# Editing a minibinder against DpsA

The target is the protein DpsA, or possibly one domain of it. The site is a mostly helical surface bordered by loops.

Target sequence: MEPFLRGGLLTPIDDISVEAPASNEFNIFLHFVNVLEGIKTQIKNVHWASLKLPNRDKRGAHLYLDDFVEVVGDFQDTVAESATGITGISFDFNTVHGIAFNASSTAELMEYIKSKTIEFYNSLPTSAMYAGIKSETETFINNIVIYIYRFRLTE

The binder is a 64-residue minibinder with two helices joined by a loop.

Starting sequence: SLMEELERLEAEKNEKQAAFDAAREASNKNETPETAQKKFEAYLEFSEVSHKYFNQRSKVRRAQ

The two are predicted to dock like this:
């Protein structure tokens, strides 16, 4: 038995901050996790439909998108885990559905991904708790740049 | 027309971008629950319009 437990009981679960209403900060992350889910879906669509693309885009979409979707997935996991780690708020079941968007070329895909990632990056608070996810987001932006270069090589 | 809607969305996107940049700057100077809420609302509005802009731009490009 631990000494000095008042009444021998822990704080009731409803007093734990992890059960607090969703915060603005958590909702930024939840929104971006949904954006990334839609991105992964559309990457798969363009990858699987790569034979329908013009010859100049076909090879890059086939060869590099399969690898890039894994890079996106790893980053998405980091974003989701950072959200919980920073805010203490857990994702609920059935809250990640993806946000569908139009893209039928590697160029359209990468333009959308870059724009949405920069929007997320600029949305983050300035406190030190966010320095890690900002750094991870900068790394992901660099991966976007590298894959844009790779797609141009296959044109 | 598709192009007229794209131009409308681009103008709205630029407006929401400016509002988000201003809310971001205000929050950077003074991070309070109020400035954070305004930044969050501006972010979501900008994110929605930018999403619509990209979809419309894709439609225009496919029609050309």

Binder helix 2 runs from target N24 and S123, past H31, K116 and E119, to E108, E111 and the loop around F101. Helix 1 and the binder's loop meet target residues N122 to T126. All structures are predicted, and each effect comes from comparing computed interfaces, not from measurement. Edits always refer to binder residues.

## The ends and flanks of the interface

Predicted affinity following K39Y + R57Y + R62L turns out far lower than for the starting design. On helix 2, Y39 still hydrogen-bonds to the target backbone, at N122 and S123 instead of S123 and L124, and L62 rests on target S104. Y57 lies against target E108, giving up arginine's salt bridge to E111, and binder R61 loses its bridge too. Leaving that acid without either partner plausibly contributes.

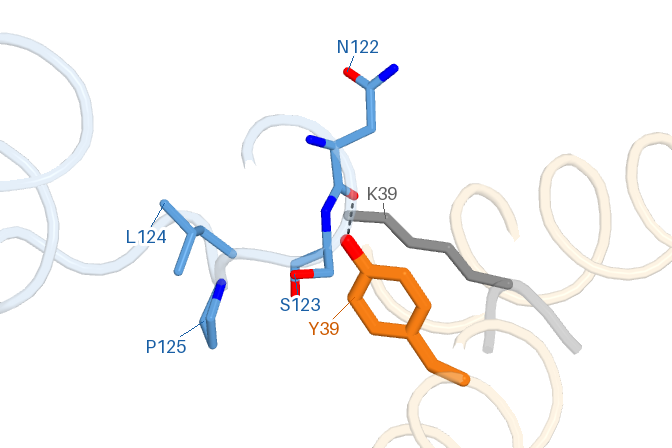
K39Y beside target N122, S123, L124 and P125, with the old side chain gray, the new one orange and target residues blue. Throughout, dashed lines are the polar contacts of just the one model drawn; the text counts only contacts that most of the models share.

If F20L + K39E + L44A goes ahead, the running best is expected to remain by far the better binder. The variant cannot be placed reliably, so only the old contacts offer clues. F20 on helix 1 covers target N122 and S123, and L44 leans on target H31. Both shrink, while glutamate cannot donate lysine's hydrogen bonds to backbone carbonyls.

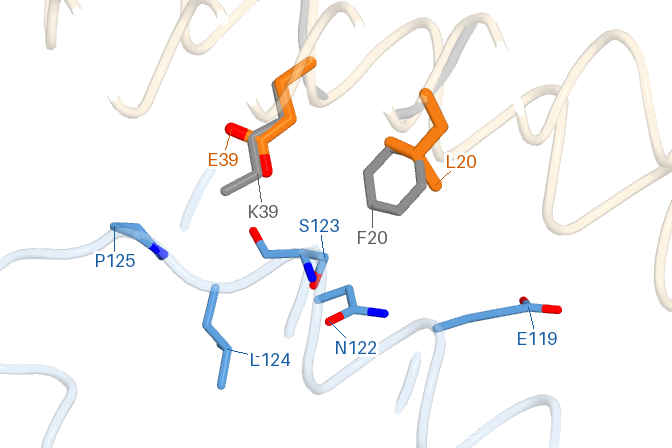
K39E and F20L laid onto the earlier pose, near target E119, N122, S123 and L124.

The F40V + H51D + R61N variant shows better predicted binding and becomes the running best. V40 keeps target N24 and I28 but releases N27. D51 gives up histidine's contacts with the target's I99–F101 stretch, retains a hydrogen bond to Y112 and adds a salt bridge to K116. N61 trades the bridge to target E111 for a hydrogen bond to E108. Binder N55 and R62 also gain bonds to the target loop's backbone. Pairing an acid with K116 is an attractive explanation, though no edit is isolated.

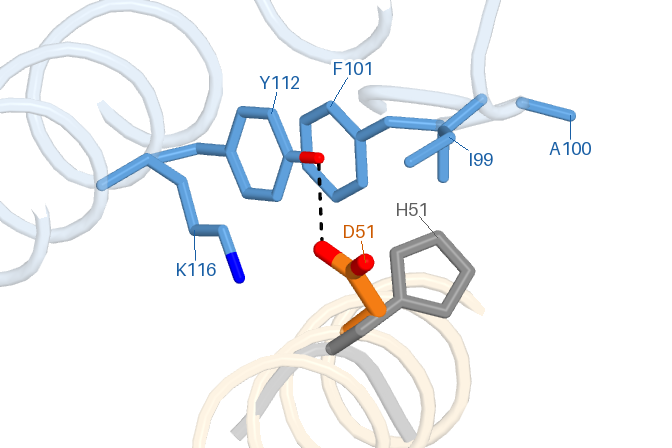
H51D among target I99, A100, F101, Y112 and K116.

Next to the running best, the E7D + N28D + T35N variant is predicted to bind about equally well, and is not kept. Positions 7 and 35 have no lasting target contact, and position 28 only grazes target T126 with either side chain, so little changes at the interface.

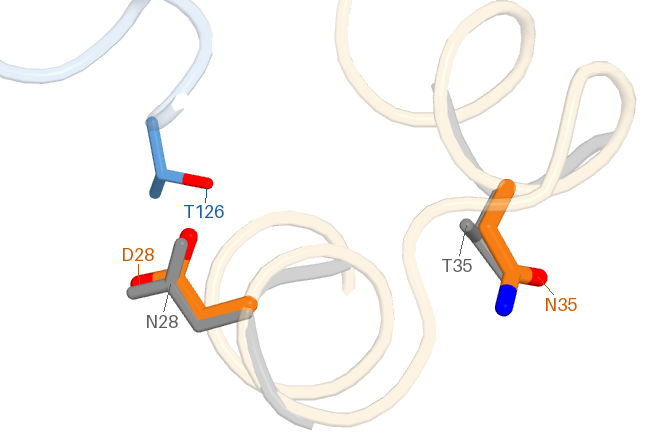
N28D and T35N, with target T126.

## The middle of helix 2 and its neighbours

Q37F + Y43F + S47A is a large predicted loss for binding. No dependable pose emerges. In the running best, Q37 hydrogen-bonds to target N24, Y43 nestles among I28, H31, E119, F120 and S123, and S47 bonds to H31, K116 and E119. Removing two central hydroxyls and an amide may leave this partly polar surface poorly matched.

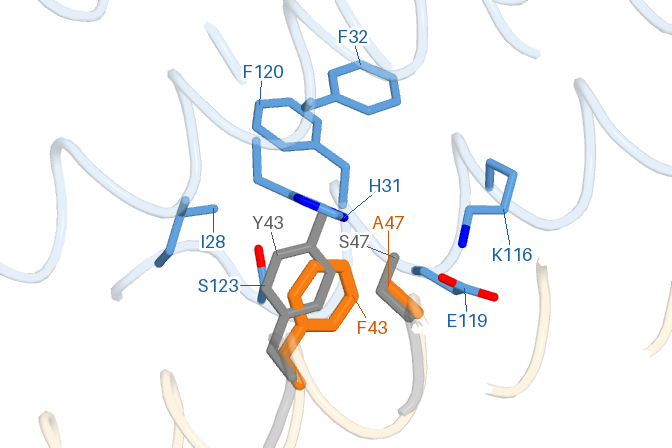
Y43F and S47A laid onto the earlier pose, near target I28, H31, K116, E119 and F120.

Modelled affinity following K39E + Y43M + S50R + R57K turns out far lower. The binder's placement is uncertain. The edits reverse the charge at 39, remove the ring at 43 and shorten the partner of target E111. They also put a long cation beside target K116, where the small S50 bonds to both K116 and E119. Any of these could matter.

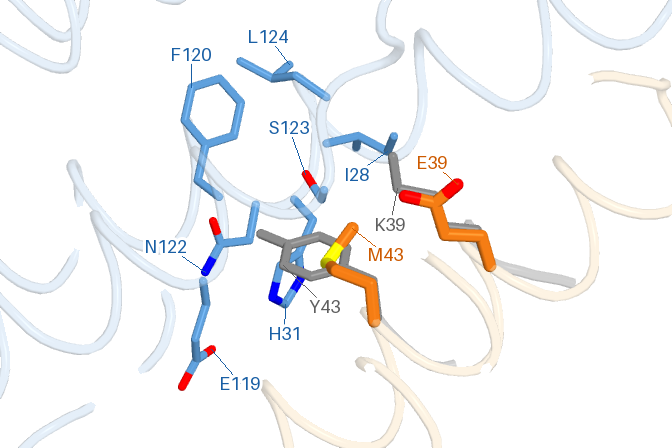
Y43M and K39E laid onto the earlier pose, near target I28, H31, F120, S123 and L124.

With R24F + D51N + R57Q + N61G, the running best is expected to stay well ahead. Again there is no trustworthy pose. Neutral amides cannot reproduce the salt bridges from D51 to target K116 and R57 to target E111. Phenylalanine and glycine also lack the groups with which R24 bonds to target N122 and N61 to target E108.

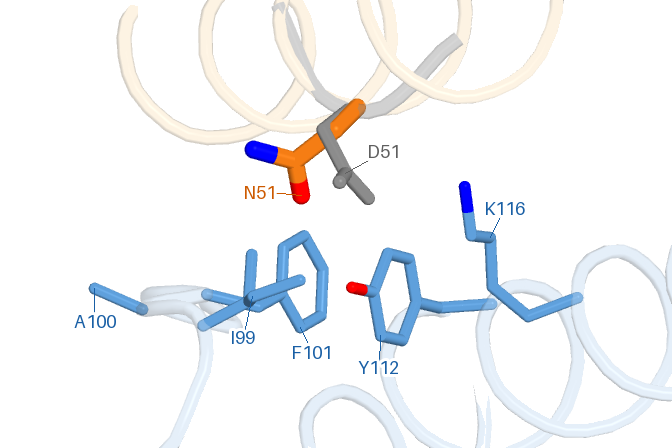
D51N laid onto the earlier pose, near target F101, Y112 and K116.

The E31L + S47E + N55H + S58H variant shows much poorer predicted binding. L31, in the binder's loop, lets go of target T126. E47 gains a salt bridge to target K116 but sits close to E119, where repulsion may offset it. H58 still bonds to target E108, yet neither histidine keeps the bonds that N55 and S58 make to the backbone at target A100, N102 and S104. Compact polar residues seem better suited to that loop.

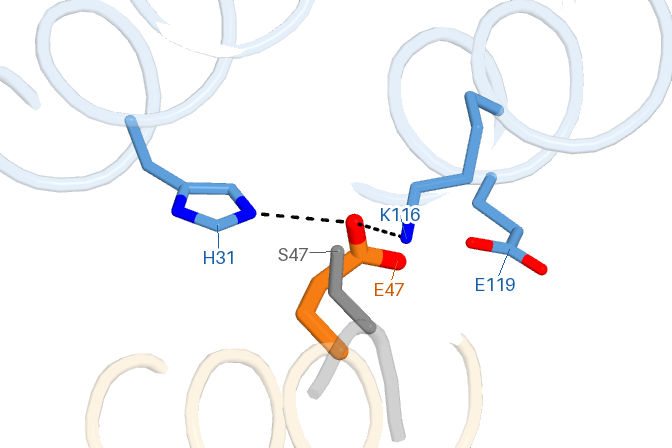
S47E beside target H31, K116 and E119.

Next to the running best, the D51E + F54W + R57K + S58L variant is predicted to bind far worse. Its pose is unresolved. F54 fits among target F101, E111, Y112 and S115, where tryptophan may be too bulky. Leucine cannot make the side-chain hydrogen bonds of S58, and the swaps at 51 and 57 preserve charge but alter reach.

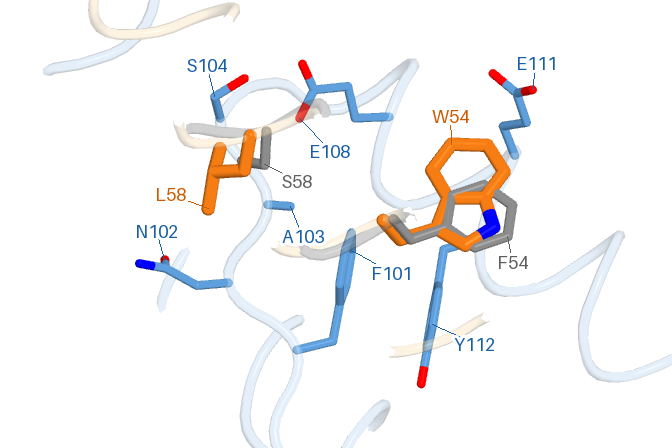
F54W and S58L laid onto the earlier pose, near target F101, N102, S104, E108 and Y112.

## Contacts along the target's E111–T126 stretch

E31D + A36E + R57Q is a large computed loss for binding. With no reliable pose, the cause is conjecture. D31 has less reach toward target T126, E36 puts an acid where alanine brushes target E25, and Q57 removes the charge that pairs with target E111.

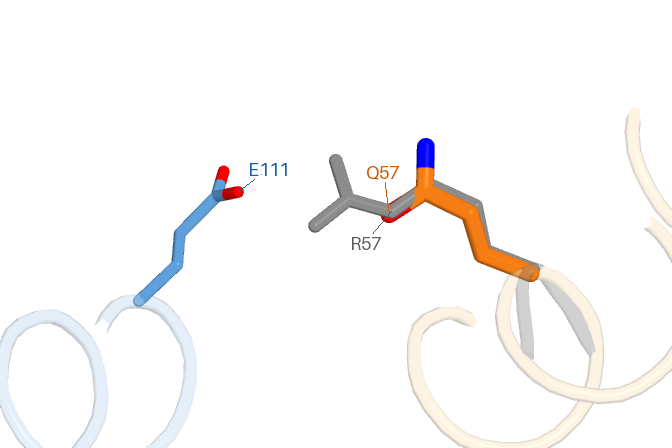
R57Q laid onto the earlier pose, beside target E111.

Predicted affinity following R24T + K39H + Y43F + R62K turns out far lower. The binder adopts a different pose: H39 bonds to target E138, F43 meets Y121, E138 and I141, and K62 pairs with E155. T24 has no persistent contact. The replaced residues may together hold the binder at its original site.

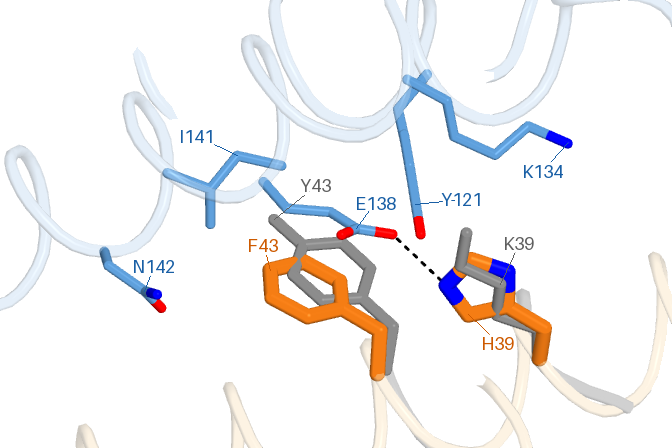
Y43F and K39H, with the old binder laid onto the new pose, near target Y121, E138 and I141.

If E31P + F46M + S50N + R62N goes ahead, the running best is expected to be roughly matched, so it stays. P31 loses target T126, suggesting that this contact is dispensable. M46 rests on target E119 as phenylalanine does. N50 keeps the bond to E119 and exchanges K116 for S115, while N62 bonds to target S104 instead of the N102 backbone. These look like even trades.

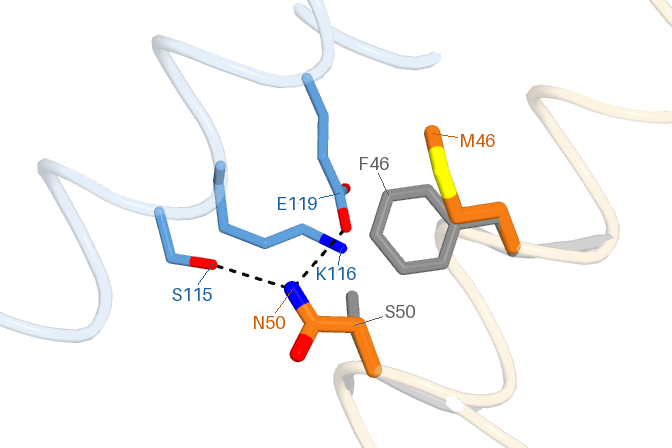
S50N and F46M beside target S115, K116 and E119.

The F20V + L44R + S50Q variant shows much poorer modelled binding. It finds no convincing pose. Valine offers less surface to target N122 and S123, arginine replaces a nonpolar contact on target H31, and glutamine may be too long for a position that accommodates serine and asparagine.

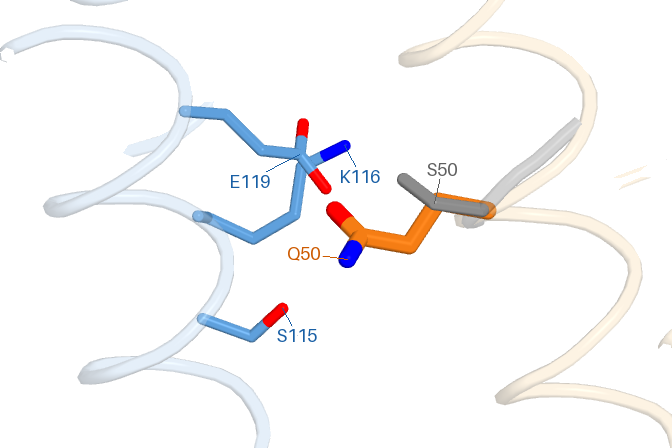
S50Q laid onto the earlier pose, near target S115, K116 and E119.

Next to the running best, the F20Y + Q37G + F46L variant is predicted to bind far worse. Y20 keeps its packing and adds backbone bonds at target E119, N122 and S123, and L46 still touches E119. G37 loses the bond to target N24, and binder S47, N55 and R62 each lose a bond. The contacts do not readily explain so large a drop, though glycine may destabilize helix 2.

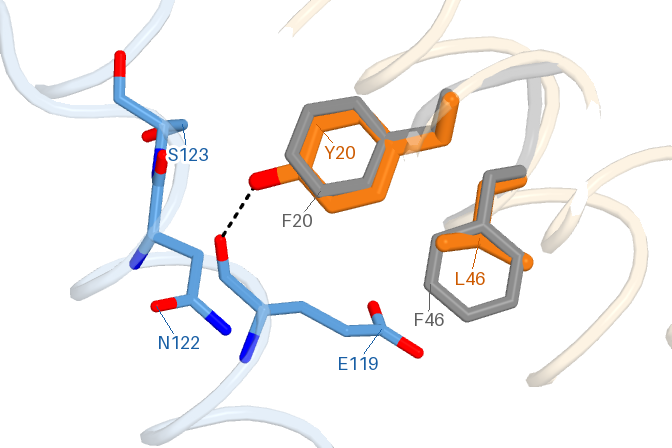
F20Y and F46L beside target E119, N122 and S123.

## The binder's turn and the length of helix 2

A26V + K29A + A36L + Q37A is a predicted gain for binding and becomes the running best. Positions 26 and 29 on helix 1 remain clear of the target. L36 reaches target E25 and P125, filling space that alanine leaves open, while binder N28 settles against T126 and binder E31 against P125. This added packing is the likeliest benefit. A37 forfeits the bond to target N24 but, unlike glycine, favors a helix.

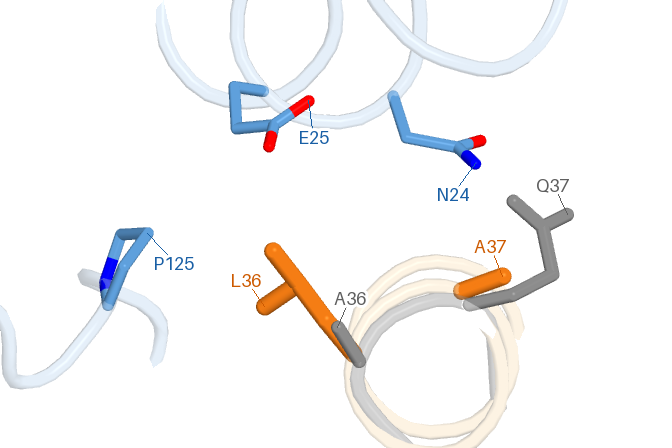
A36L and Q37A beside target N24, E25 and P125.

Computed affinity following F20A + S50E + F54E + S58T turns out lower. The pose shifts. A20 loses target N122 and S123, and E54 only skims the F101 and Y112 rings that phenylalanine lies against. E50 bridges to target K116 but approaches the like charge of E119. T58 touches target N102 without serine's hydrogen bonds. Lost aromatic packing and repulsion probably both contribute.

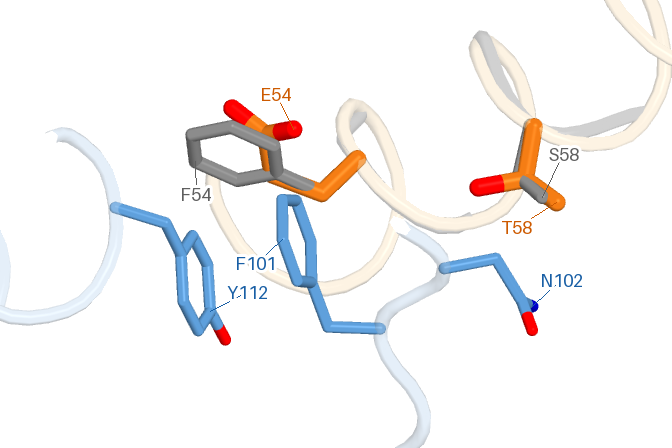
F54E and S58T, with the old binder laid onto the new pose, near target F101, N102 and Y112.

## The resulting interface

The overall best carries F40V + H51D + R61N and A26V + K29A + A36L + Q37A. It is predicted to bind far better than the start, with a confidently modelled interface.

Final sequence: SLMEELERLEAEKNEKQAAFDAAREVSNANETPETLAKKVEAYLEFSEVSDKYFNQRSKVNRAQ

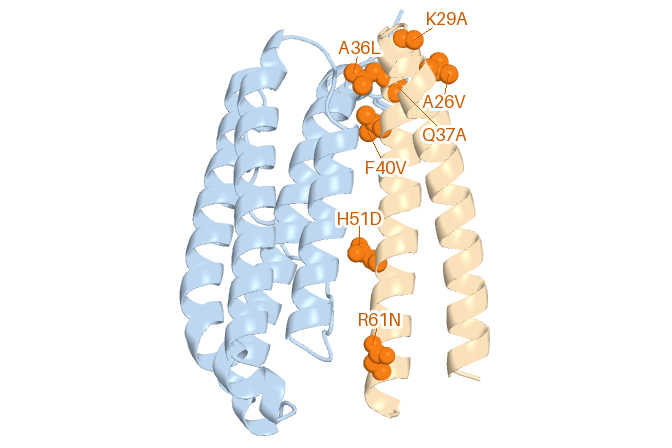
The final complex, with the target pale blue, the binder pale orange and side chains that differ from the start as orange spheres.

Because edits come in groups, preferences at single positions are inferences. The predictions favor aromatic anchors on the binder: Y43 against target I28, H31 and F120, F54 against F101 and Y112, and F20 over N122 and S123. Moderately sized nonpolar residues suit the nearby surface, with L36 on target P125, V40 on I28 and L44 on H31.

The favored charges are D51 for target K116, R57 for target E111 and K39 for the backbone at S123 and L124. Small, neutral hydrogen-bonding residues suit binder positions 47 and 50 near target K116 and E119, and 55, 58 and 61 along the target's A100–S104 loop and E108. Binder positions 7, 31, 35 and 62 appear more forgiving.

The predictions argue against acids at 47 or 50 beside target E119, bulky replacements at 55 and 58, and glycine within helix 2. Every variant that replaces F20, K39, Y43, F54 or R57 has weaker predicted binding, even when the swap looks conservative, so these are best left in place.